The target is an isochorismatase-like domain-containing protein.

Target sequence: MAIPTISPYPMPQQGDLPENTARWTVDPERAVLLIHDMQRYFLQPFPADESPVTELVANVTLLRQRAAELAVPVVYTAQPGGMTPEQRGLLADFWGPGMTPSPEDRQVVDPIRPTEGDLVLTKWRYSAFHRTALLESMCEQGRDQLIVCGVYAHVGVMATALDAYTHDVQPFLVGDAVADFTLEYHRLALTYVAERCGMAVTTKAVLADLD

Starting antibody Fv, with each chain numbered sequentially: VH: DVQLQESGPSLVKPSQTLSLTCSVTGDSIERGIWSWIRKFPGNRLEYMGYVVYGGITDYNPSLKSRISITRDTSKNQYYLDLNSVTTEDTATYYCANWSFAYWGQGTLVTVSA VL: DIVLTQSPATLSVTPGNSVSLSCRASQSIRRILHWYQQKSHESPRLLIKFASKSVSGIPSRFSGSGSGTDFTLSINSVETEDFGMYFCQQDRISDVTFGGGTKLEIK

Computed backbone of the complex, before any changes:
Amino acid sequence: MAIPTISPYPMPQQGDLPENTARWTVDPERAVLLIHDMQRYFLQPFPADESPVTELVANVTLLRQRAAELAVPVVYTAQPGGMTPEQRGLLADFWGPGMTPSPEDRQVVDPIRPTEGDLVLTKWRYSAFHRTALLESMCEQGRDQLIVCGVYAHVGVMATALDAYTHDVQPFLVGDAVADFTLEYHRLALTYVAERCGMAVTTKAVLADLD
Amino acid sequence: DVQLQESGPSLVKPSQTLSLTCSVTGDSIERGIWSWIRKFPGNRLEYMGYVVYGGITDYNPSLKSRISITRDTSKNQYYLDLNSVTTEDTATYYCANWSFAYWGQGTLVTVSA
Amino acid sequence: DIVLTQSPATLSVTPGNSVSLSCRASQSIRRILHWYQQKSHESPRLLIKFASKSVSGIPSRFSGSGSGTDFTLSINSVETEDFGMYFCQQDRISDVTFGGGTKLEIK
Repeated sequence: MAIPTISPYPMPQQGDLPENTARWTVDPERAVLLIHDMQRYFLQPFPADESPVTELVANVTLLRQRAAELAVPVVYTAQPGGMTPEQRGLLADFWGPGMTPSPEDRQVVDPIRPTEGDLVLTKWRYSAFHRTALLESMCEQGRDQLIVCGVYAHVGVMATALDAYTHDVQPFLVGDAVADFTLEYHRLALTYVAERCGMAVTTKAVLADLD
Repeated sequence: DVQLQESGPSLVKPSQTLSLTCSVTGDSIERGIWSWIRKFPGNRLEYMGYVVYGGITDYNPSLKSRISITRDTSKNQYYLDLNSVTTEDTATYYCANWSFAYWGQGTLVTVSA
Repeated sequence: DIVLTQSPATLSVTPGNSVSLSCRASQSIRRILHWYQQKSHESPRLLIKFASKSVSGIPSRFSGSGSGTDFTLSINSVETEDFGMYFCQQDRISDVTFGGGTKLEIK
């Protein structure tokens, strides 16, 4: 229905990333790691055990583990499932009714599931800032860098990066820790962010900055 | 609580492949990052590499041409294969998680003609 | 590769006395250095993370300090169970290396 059939495509690597206009460096005292909508419903359309989903989950695992060890806040977004027509709004026109509230749809995939103490924000629209405490939480902690991973790169991920920029939060889109419907859409998100509102980086580059 | 246990042969001939199994209990290996380390005679420790979700690996560059780390999630096990061994590969081999907070007991592998 | 040099190679101590073990890195690793104890025929045991962070279940007589290139593991009032090998390890930027070890033995 709303989410298309997804064919395998190669995960972009360092040599595939666009050149960044900004020259920011991730700082473990300024950064928040956002794991965006890594729910079963959103990952199920990817062919299992193939690129890009295999690398997506592996790279998010690496990012999450290291962020936790270095006390970089880890924040998840997750759609609640079972939205009323009023809650869903215009999403219904592009995406249909969306996920159910059952764990088979709503749960973050097991390899990277939240632990106690992780912040899990209810996701309502494309931007993770919309109707959430994300910006307030970052401001209270004095953190103005957002490391963004998850799905889908040209939709919620890109919208969140642009919205971060609009709030003077430096977004780092982790280009090998996002995935999309096609390589073309994936590259669209990377190019837009790198040229207009943030940085496109690799998992290795982020880990190197954090260390 | 997570526990790791190595198993495999204690004697391997030069030029053969050294193959070890790490059995994990107390958690699923689909989560986390799982490593191999070895300790040579003389107490030198060497990190060998890890495997993570989907079989994605990263290897110590000194071993890159000879090493393979794989996993079988249905058995909750992960494996080390080290090709073309020499007597210099004689060591105690350990499996451990990423943070090295959980180690197996170790298994001595002797490479001898 | 980042080289970790541990000194002394062997340290003889009478139980009840205090000791310090040194680990030096060939380049700055900030505070990304961890300490392990290994007794004969056992696996390594994590003692200290990130230069100075305590690990649950480890006696308080073990403490760590340092940053950059120079690091120290301190053991106050050594007990007979503390004899064995001690290793430092760094994992900055996925470059995992271990020091050569210090053997702590009874005097």

All structures and binding effects described here come from computational prediction, not from measurement.

## Variant 1: L:Arg30 and L:Ile93

Changing L:arginine 30 to phenylalanine and L:isoleucine 93 to arginine is expected to reduce affinity sharply. (H: and L: mark the heavy and light chains; unprefixed residues are the target's.) In the parent, the best design so far, L:Arg30 in CDR-L1 hydrogen-bonds to the backbone of Asp211. L:Ile93 in CDR-L3 rests against Ala208 and bonds to Asp211 through its own backbone. The variant yields no reliable complex. Phenylalanine cannot donate a side-chain hydrogen bond, and arginine puts charge at a nonpolar contact, so either could be responsible.

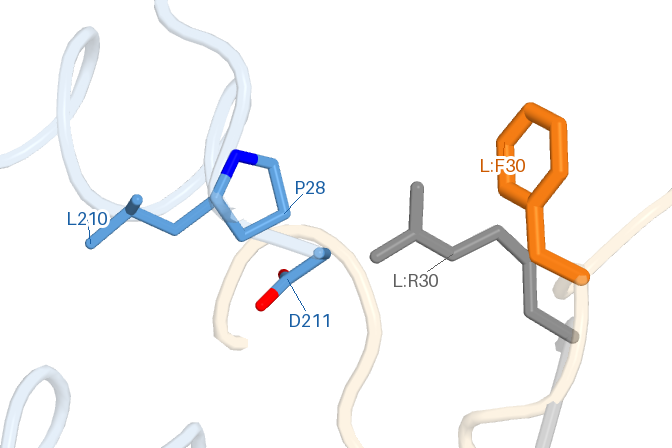
L:arginine 30 to phenylalanine near Pro28, Leu210 and Asp211, with the old side chain gray, the new one orange and target residues blue. Throughout, dashed lines are the polar contacts of just the one model drawn; the text follows the consensus of the predictions, so the two can differ.

## Variant 2: H:Ser99 and L:Arg31

With H:serine 99 to proline and L:arginine 31 to histidine, predicted binding is improved. H:Ser99 in CDR-H3 only grazes Glu69, whereas proline packs against it and may also stiffen the loop. The CDR-L1 position makes no consistent target contact with either side chain. Proline offers the more visible explanation, but neither substitution is tested alone. Both carry forward into the new parent.

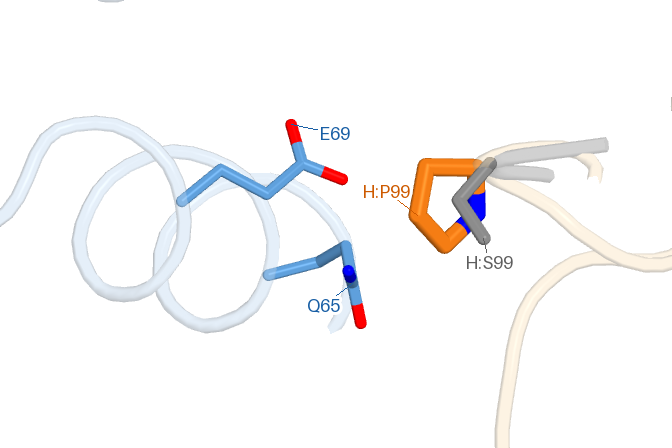
H:serine 99 to proline, beside Gln65 and Glu69.

## Variant 3: H:Tyr53

The substitution H:tyrosine 53 to histidine is predicted to be strongly deleterious. This CDR-H2 tyrosine lies against Thr54, Val57, Ala58 and Pro111, a largely nonpolar patch. With histidine, the model finds no dependable binding arrangement. Its smaller, more polar ring probably covers the patch less well.

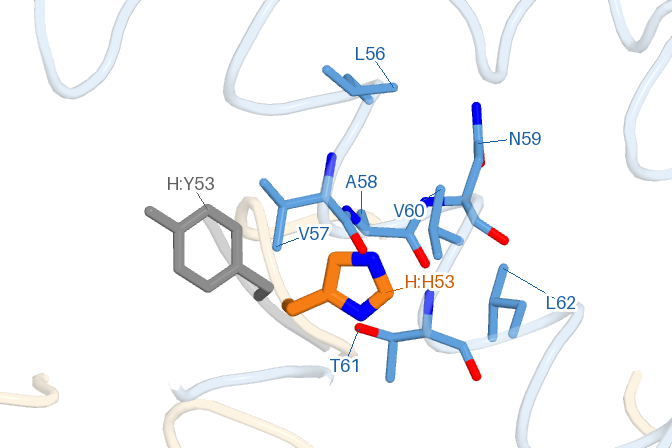
H:tyrosine 53 to histidine, overlaid on the parent's pose near Val57, Ala58 and Thr61.

## Variant 4: L:Arg92

Predicted binding is much weaker after changing L:arginine 92 to glutamine. From CDR-L3, the arginine packs against Asp211 and hydrogen-bonds to its backbone; the glutamine variant cannot be placed with confidence. Asp211 ends the target chain shown, and this acidic tip plausibly favors a long, positive side chain over a shorter, neutral one.

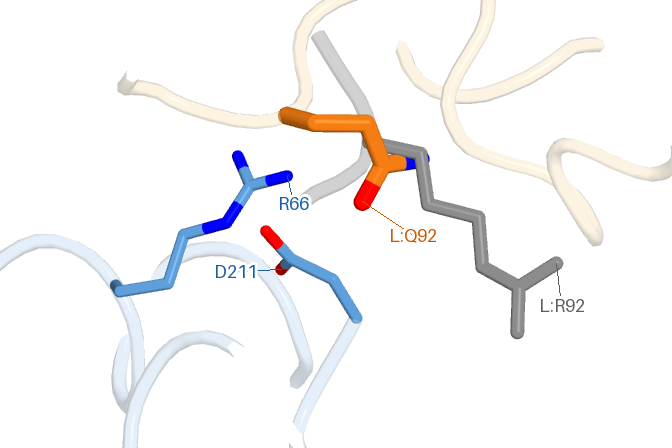
L:arginine 92 to glutamine, overlaid on the parent's pose with Arg66 and Asp211.

## Variant 5: H:Asp58

The variant with H:aspartate 58 to asparagine scores far below the parent. Neither side chain at this CDR-H2 position keeps a stable contact with the target, so the contacts do not explain the drop. Losing a negative charge might matter at longer range, but that is conjecture.

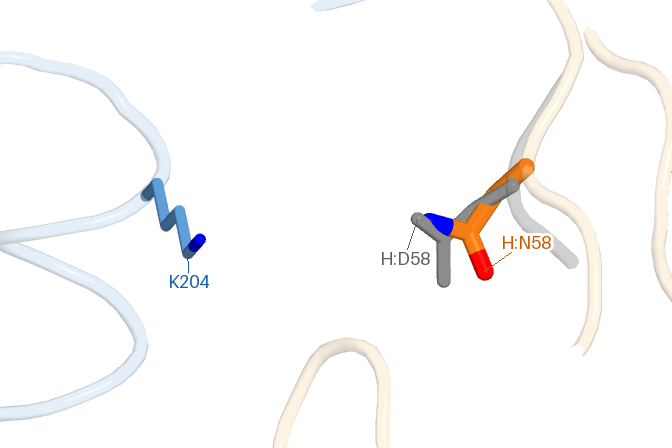
H:aspartate 58 to asparagine, shown with Lys204.

## Variant 6: H:Tyr53

Changing H:tyrosine 53 to arginine is expected to reduce affinity greatly. The ring's contacts with Thr54, Val57, Ala58 and Pro111 give way to an uncertain complex. Arginine is large, but it is also flexible and charged, which suggests that size alone does not satisfy this patch.

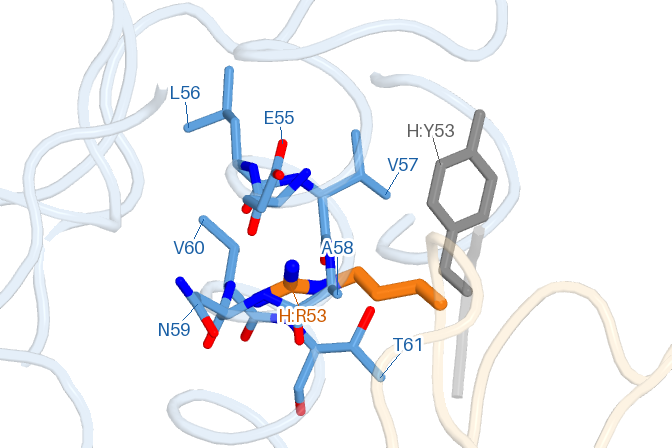
H:tyrosine 53 to arginine, superimposed on the parent's pose near Val57, Ala58 and Thr61.

## Variant 7: L:Phe50

For L:phenylalanine 50 to tyrosine, predicted binding is markedly reduced. The CDR-L2 phenylalanine sits against Glu69 and Leu70. Tyrosine keeps both contacts and adds hydrogen bonds to the side chain and backbone of Glu69, so the contacts alone would suggest a gain. Perhaps the hydroxyl is costly to strip of water or awkward to fit. Extra hydrogen bonds do not guarantee a better design.

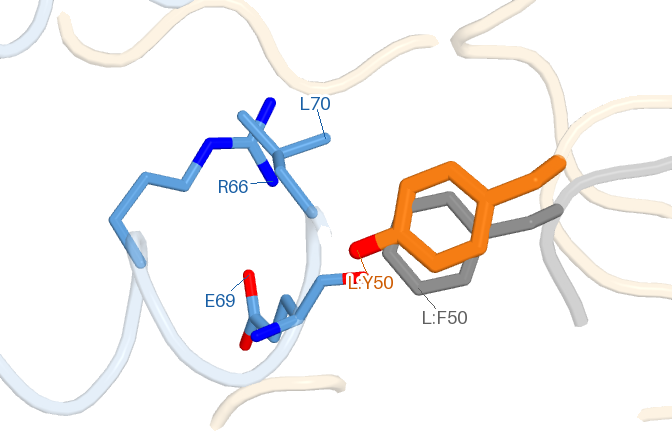
L:phenylalanine 50 to tyrosine, alongside Arg66, Glu69 and Leu70.

## Variant 8: L:Ser94

Predicted binding is weaker with L:serine 94 to threonine. The CDR-L3 serine just brushes Asp211, while threonine has no lasting target contact. Next door, L:Ile93 loses its backbone hydrogen bond to Asp211. Threonine's extra methyl group may nudge the loop out of position.

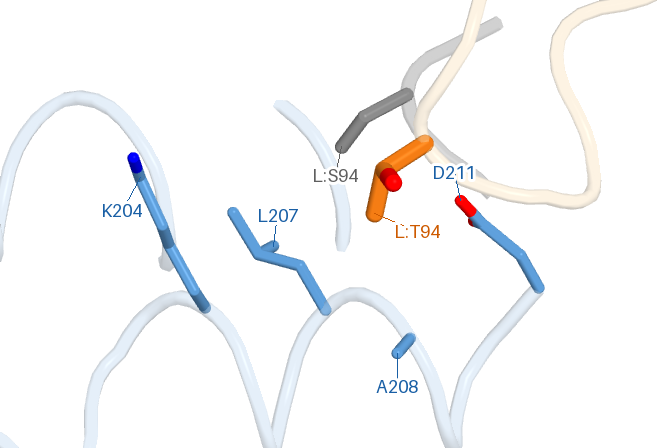
L:serine 94 to threonine, near Lys204, Leu207, Ala208 and Asp211.

## Variant 9: L:Arg30 and L:Asp91

Together, L:arginine 30 to tyrosine and L:aspartate 91 to asparagine are predicted to be highly deleterious. The tyrosine loses arginine's hydrogen bond to the Asp211 backbone. In CDR-L3, asparagine retains a backbone hydrogen bond to Arg66 but gives up aspartate's salt bridge to it. Relieving the like-charge pairing of L:Asp91 with Glu69 evidently does not compensate, nor does a new salt bridge from L:Arg92 to Asp211. The blame cannot be divided between the two substitutions.

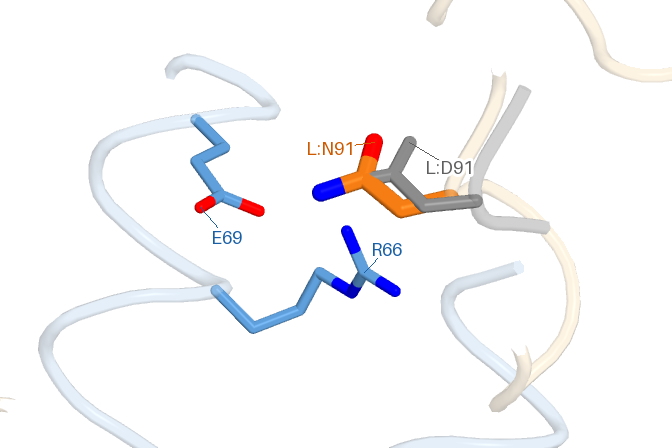
L:aspartate 91 to asparagine, with Arg66 and Glu69.

## Variant 10: H:Tyr53

Changing H:tyrosine 53 to glutamine makes predicted binding much weaker. Where tyrosine covers Thr54, Val57, Ala58 and Pro111, glutamine leaves the model without a convincing complex. It is neutral, so charge cannot be the whole problem at this position. The loss of a broad aromatic face is a likelier common cause.

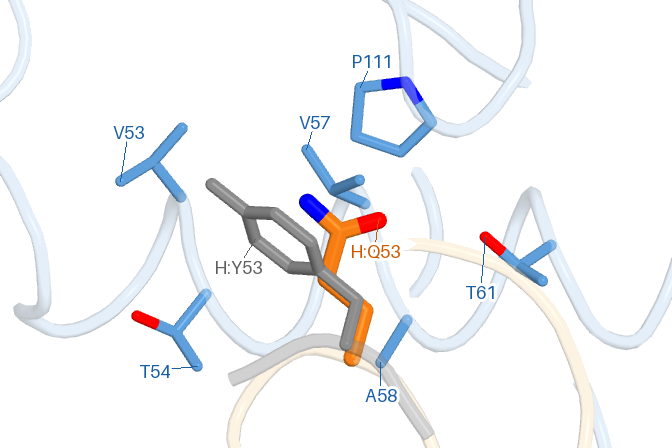
H:tyrosine 53 to glutamine, overlaid on the parent's pose near Thr54, Val57, Ala58 and Pro111.

## Variant 11: H:Ile56

A large reduction in affinity is expected from H:isoleucine 56 to alanine. This CDR-H2 isoleucine leans on Thr54 and Ala58, on the same helical stretch that H:Tyr53 touches. The alanine variant has no well-defined binding mode, probably because a lone methyl group cannot reach far enough to fill that space.

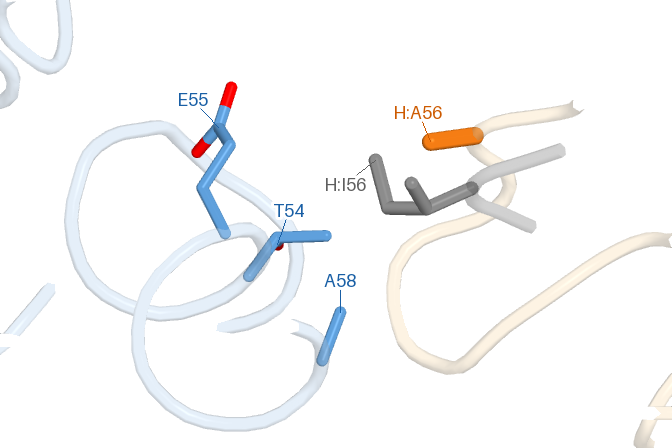
H:isoleucine 56 to alanine, placed on the parent's pose beside Thr54, Glu55 and Ala58.

## Variant 12: H:Gly54

With H:glycine 54 to alanine, the design scores far below its parent. The glycine makes only glancing contact with the target's Thr54, yet alanine leaves the complex unresolved. Glycine permits backbone angles that other residues resist, so it may shape the CDR-H2 turn between H:Tyr53 and H:Ile56. There may also be no room for a side chain.

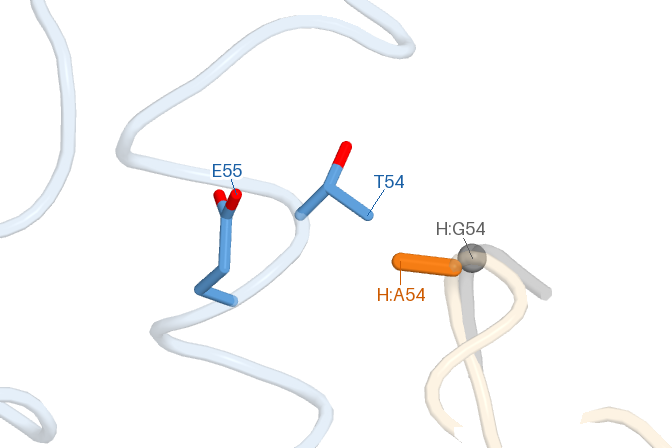
H:glycine 54 to alanine, superimposed on the parent's pose near Thr54 and Glu55.

## Variant 13: H:Ala101

The substitution H:alanine 101 to serine is expected to enhance affinity. This CDR-H3 position has no persistent target contact before or after, so the contacts offer no explanation. An indirect effect on the loop is possible. The serine joins H:Pro99 and L:His31 in the new parent.

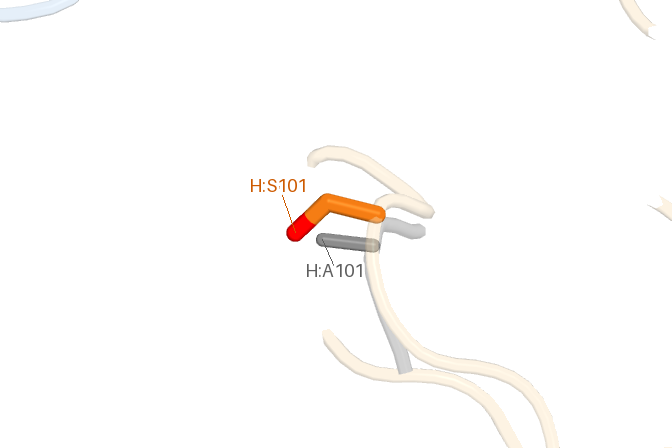
H:alanine 101 to serine, with no target residue close enough to be drawn.

## Variant 14: H:Tyr53

On the updated parent, H:tyrosine 53 to arginine is again predicted to be strongly deleterious. Tyrosine here contacts Val57, Ala58 and Pro111, and arginine once more gives no trustworthy complex. The apparent mismatch between a charged side chain and this nonpolar surface persists with H:Ser101 in place.

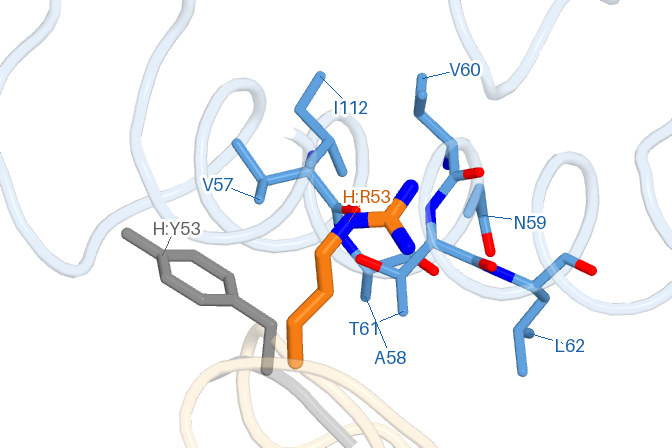
H:tyrosine 53 to arginine, overlaid on the parent's pose near Val57, Ala58, Thr61 and Ile112.

## Variant 15: L:Arg92

Predicted binding is greatly reduced by L:arginine 92 to isoleucine. Arginine packs against Asp211 and bonds to its backbone, whereas isoleucine has no side-chain donor and produces no credible docking arrangement. Since glutamine also fares poorly, the position seems to need arginine's reach, its charge, or both.

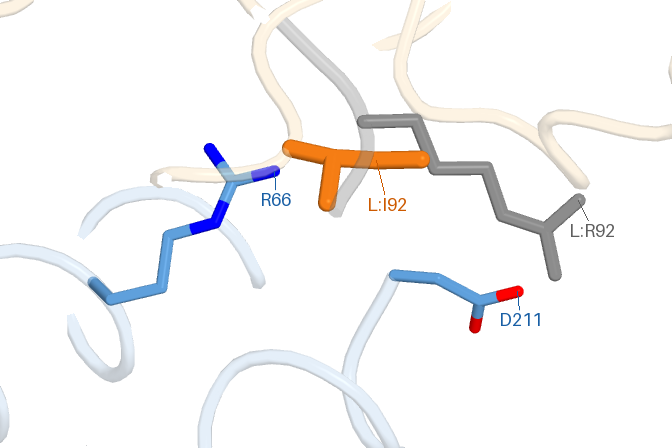
L:arginine 92 to isoleucine, shown with Arg66 and Asp211.

## Variant 16: L:Ile93

Changing L:isoleucine 93 to leucine is predicted to be beneficial. In the current parent, isoleucine makes its backbone hydrogen bond to Asp211 but no longer packs against Ala208. Leucine keeps the bond and restores that packing, while H:Ile56 gains a contact with Glu55. Branching one carbon farther from the backbone may let leucine fit this surface better. The substitution is kept.

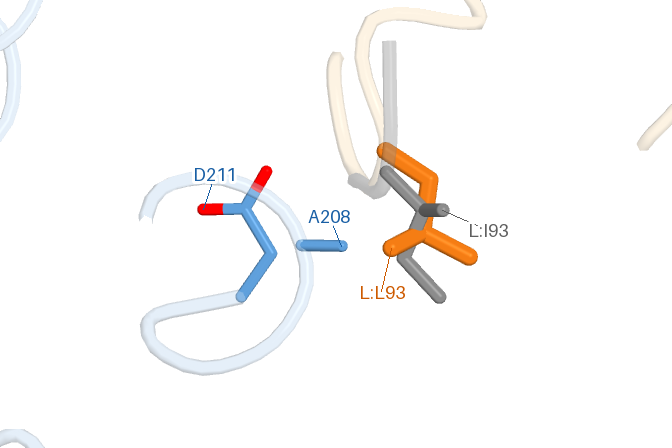
L:isoleucine 93 to leucine, next to Ala208 and Asp211.

## What this target favors

The best design is variant 16, which scores far above the start and has a confidently predicted interface. It carries H:Pro99, H:Ser101, L:His31 and L:Leu93.

Final sequence: VH: DVQLQESGPSLVKPSQTLSLTCSVTGDSIERGIWSWIRKFPGNRLEYMGYVVYGGITDYNPSLKSRISITRDTSKNQYYLDLNSVTTEDTATYYCANWPFSYWGQGTLVTVSA VL: DIVLTQSPATLSVTPGNSVSLSCRASQSIRHILHWYQQKSHESPRLLIKFASKSVSGIPSRFSGSGSGTDFTLSINSVETEDFGMYFCQQDRLSDVTFGGGTKLEIK

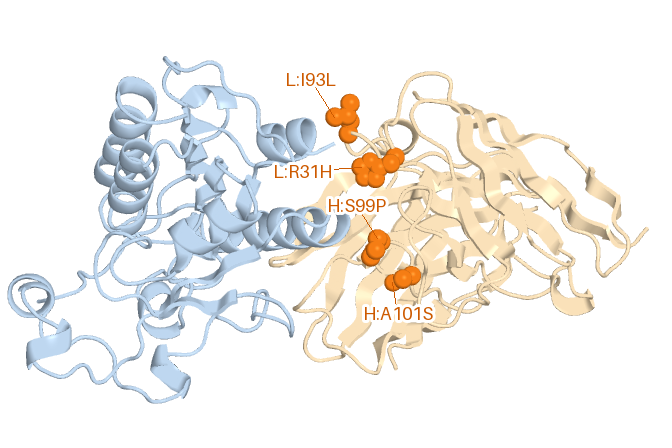
The final complex, with the target pale blue, the binder pale orange and the side chains that differ from the start as orange spheres.

Along the helical surface from Thr54 to Leu70, the predictions favor nonpolar packing. They prefer the broad ring of H:Tyr53 over Val57, Ala58 and nearby Pro111, a bulky aliphatic H:Ile56, and glycine at H:54. Farther along, L:Phe50 covers Glu69 and Leu70, and H:Pro99 also meets Glu69. H:Ile33, H:Tyr50, H:Val52 and H:Trp98 add contacts here, though none is varied.

At the target's chain end, the models favor hydrogen-bond donors for Asp211, supplied by L:Arg30, L:Arg92 and the backbone of L:Leu93, whose side chain suits Ala208. Salt bridges join L:Asp91 to Arg66 and H:Arg31 to Asp110. The support for L:Arg30 and L:Asp91 comes only from paired substitutions, and H:Arg31 is untested.

The predictions argue against histidine, glutamine or arginine at H:53, shrinking H:Ile56, replacing L:Arg92 with a neutral residue, and adding a hydroxyl to L:Phe50. They also discourage enlarging H:Gly54 or L:Ser94 and neutralizing H:Asp58, a reminder that residues with little or no target contact can still matter.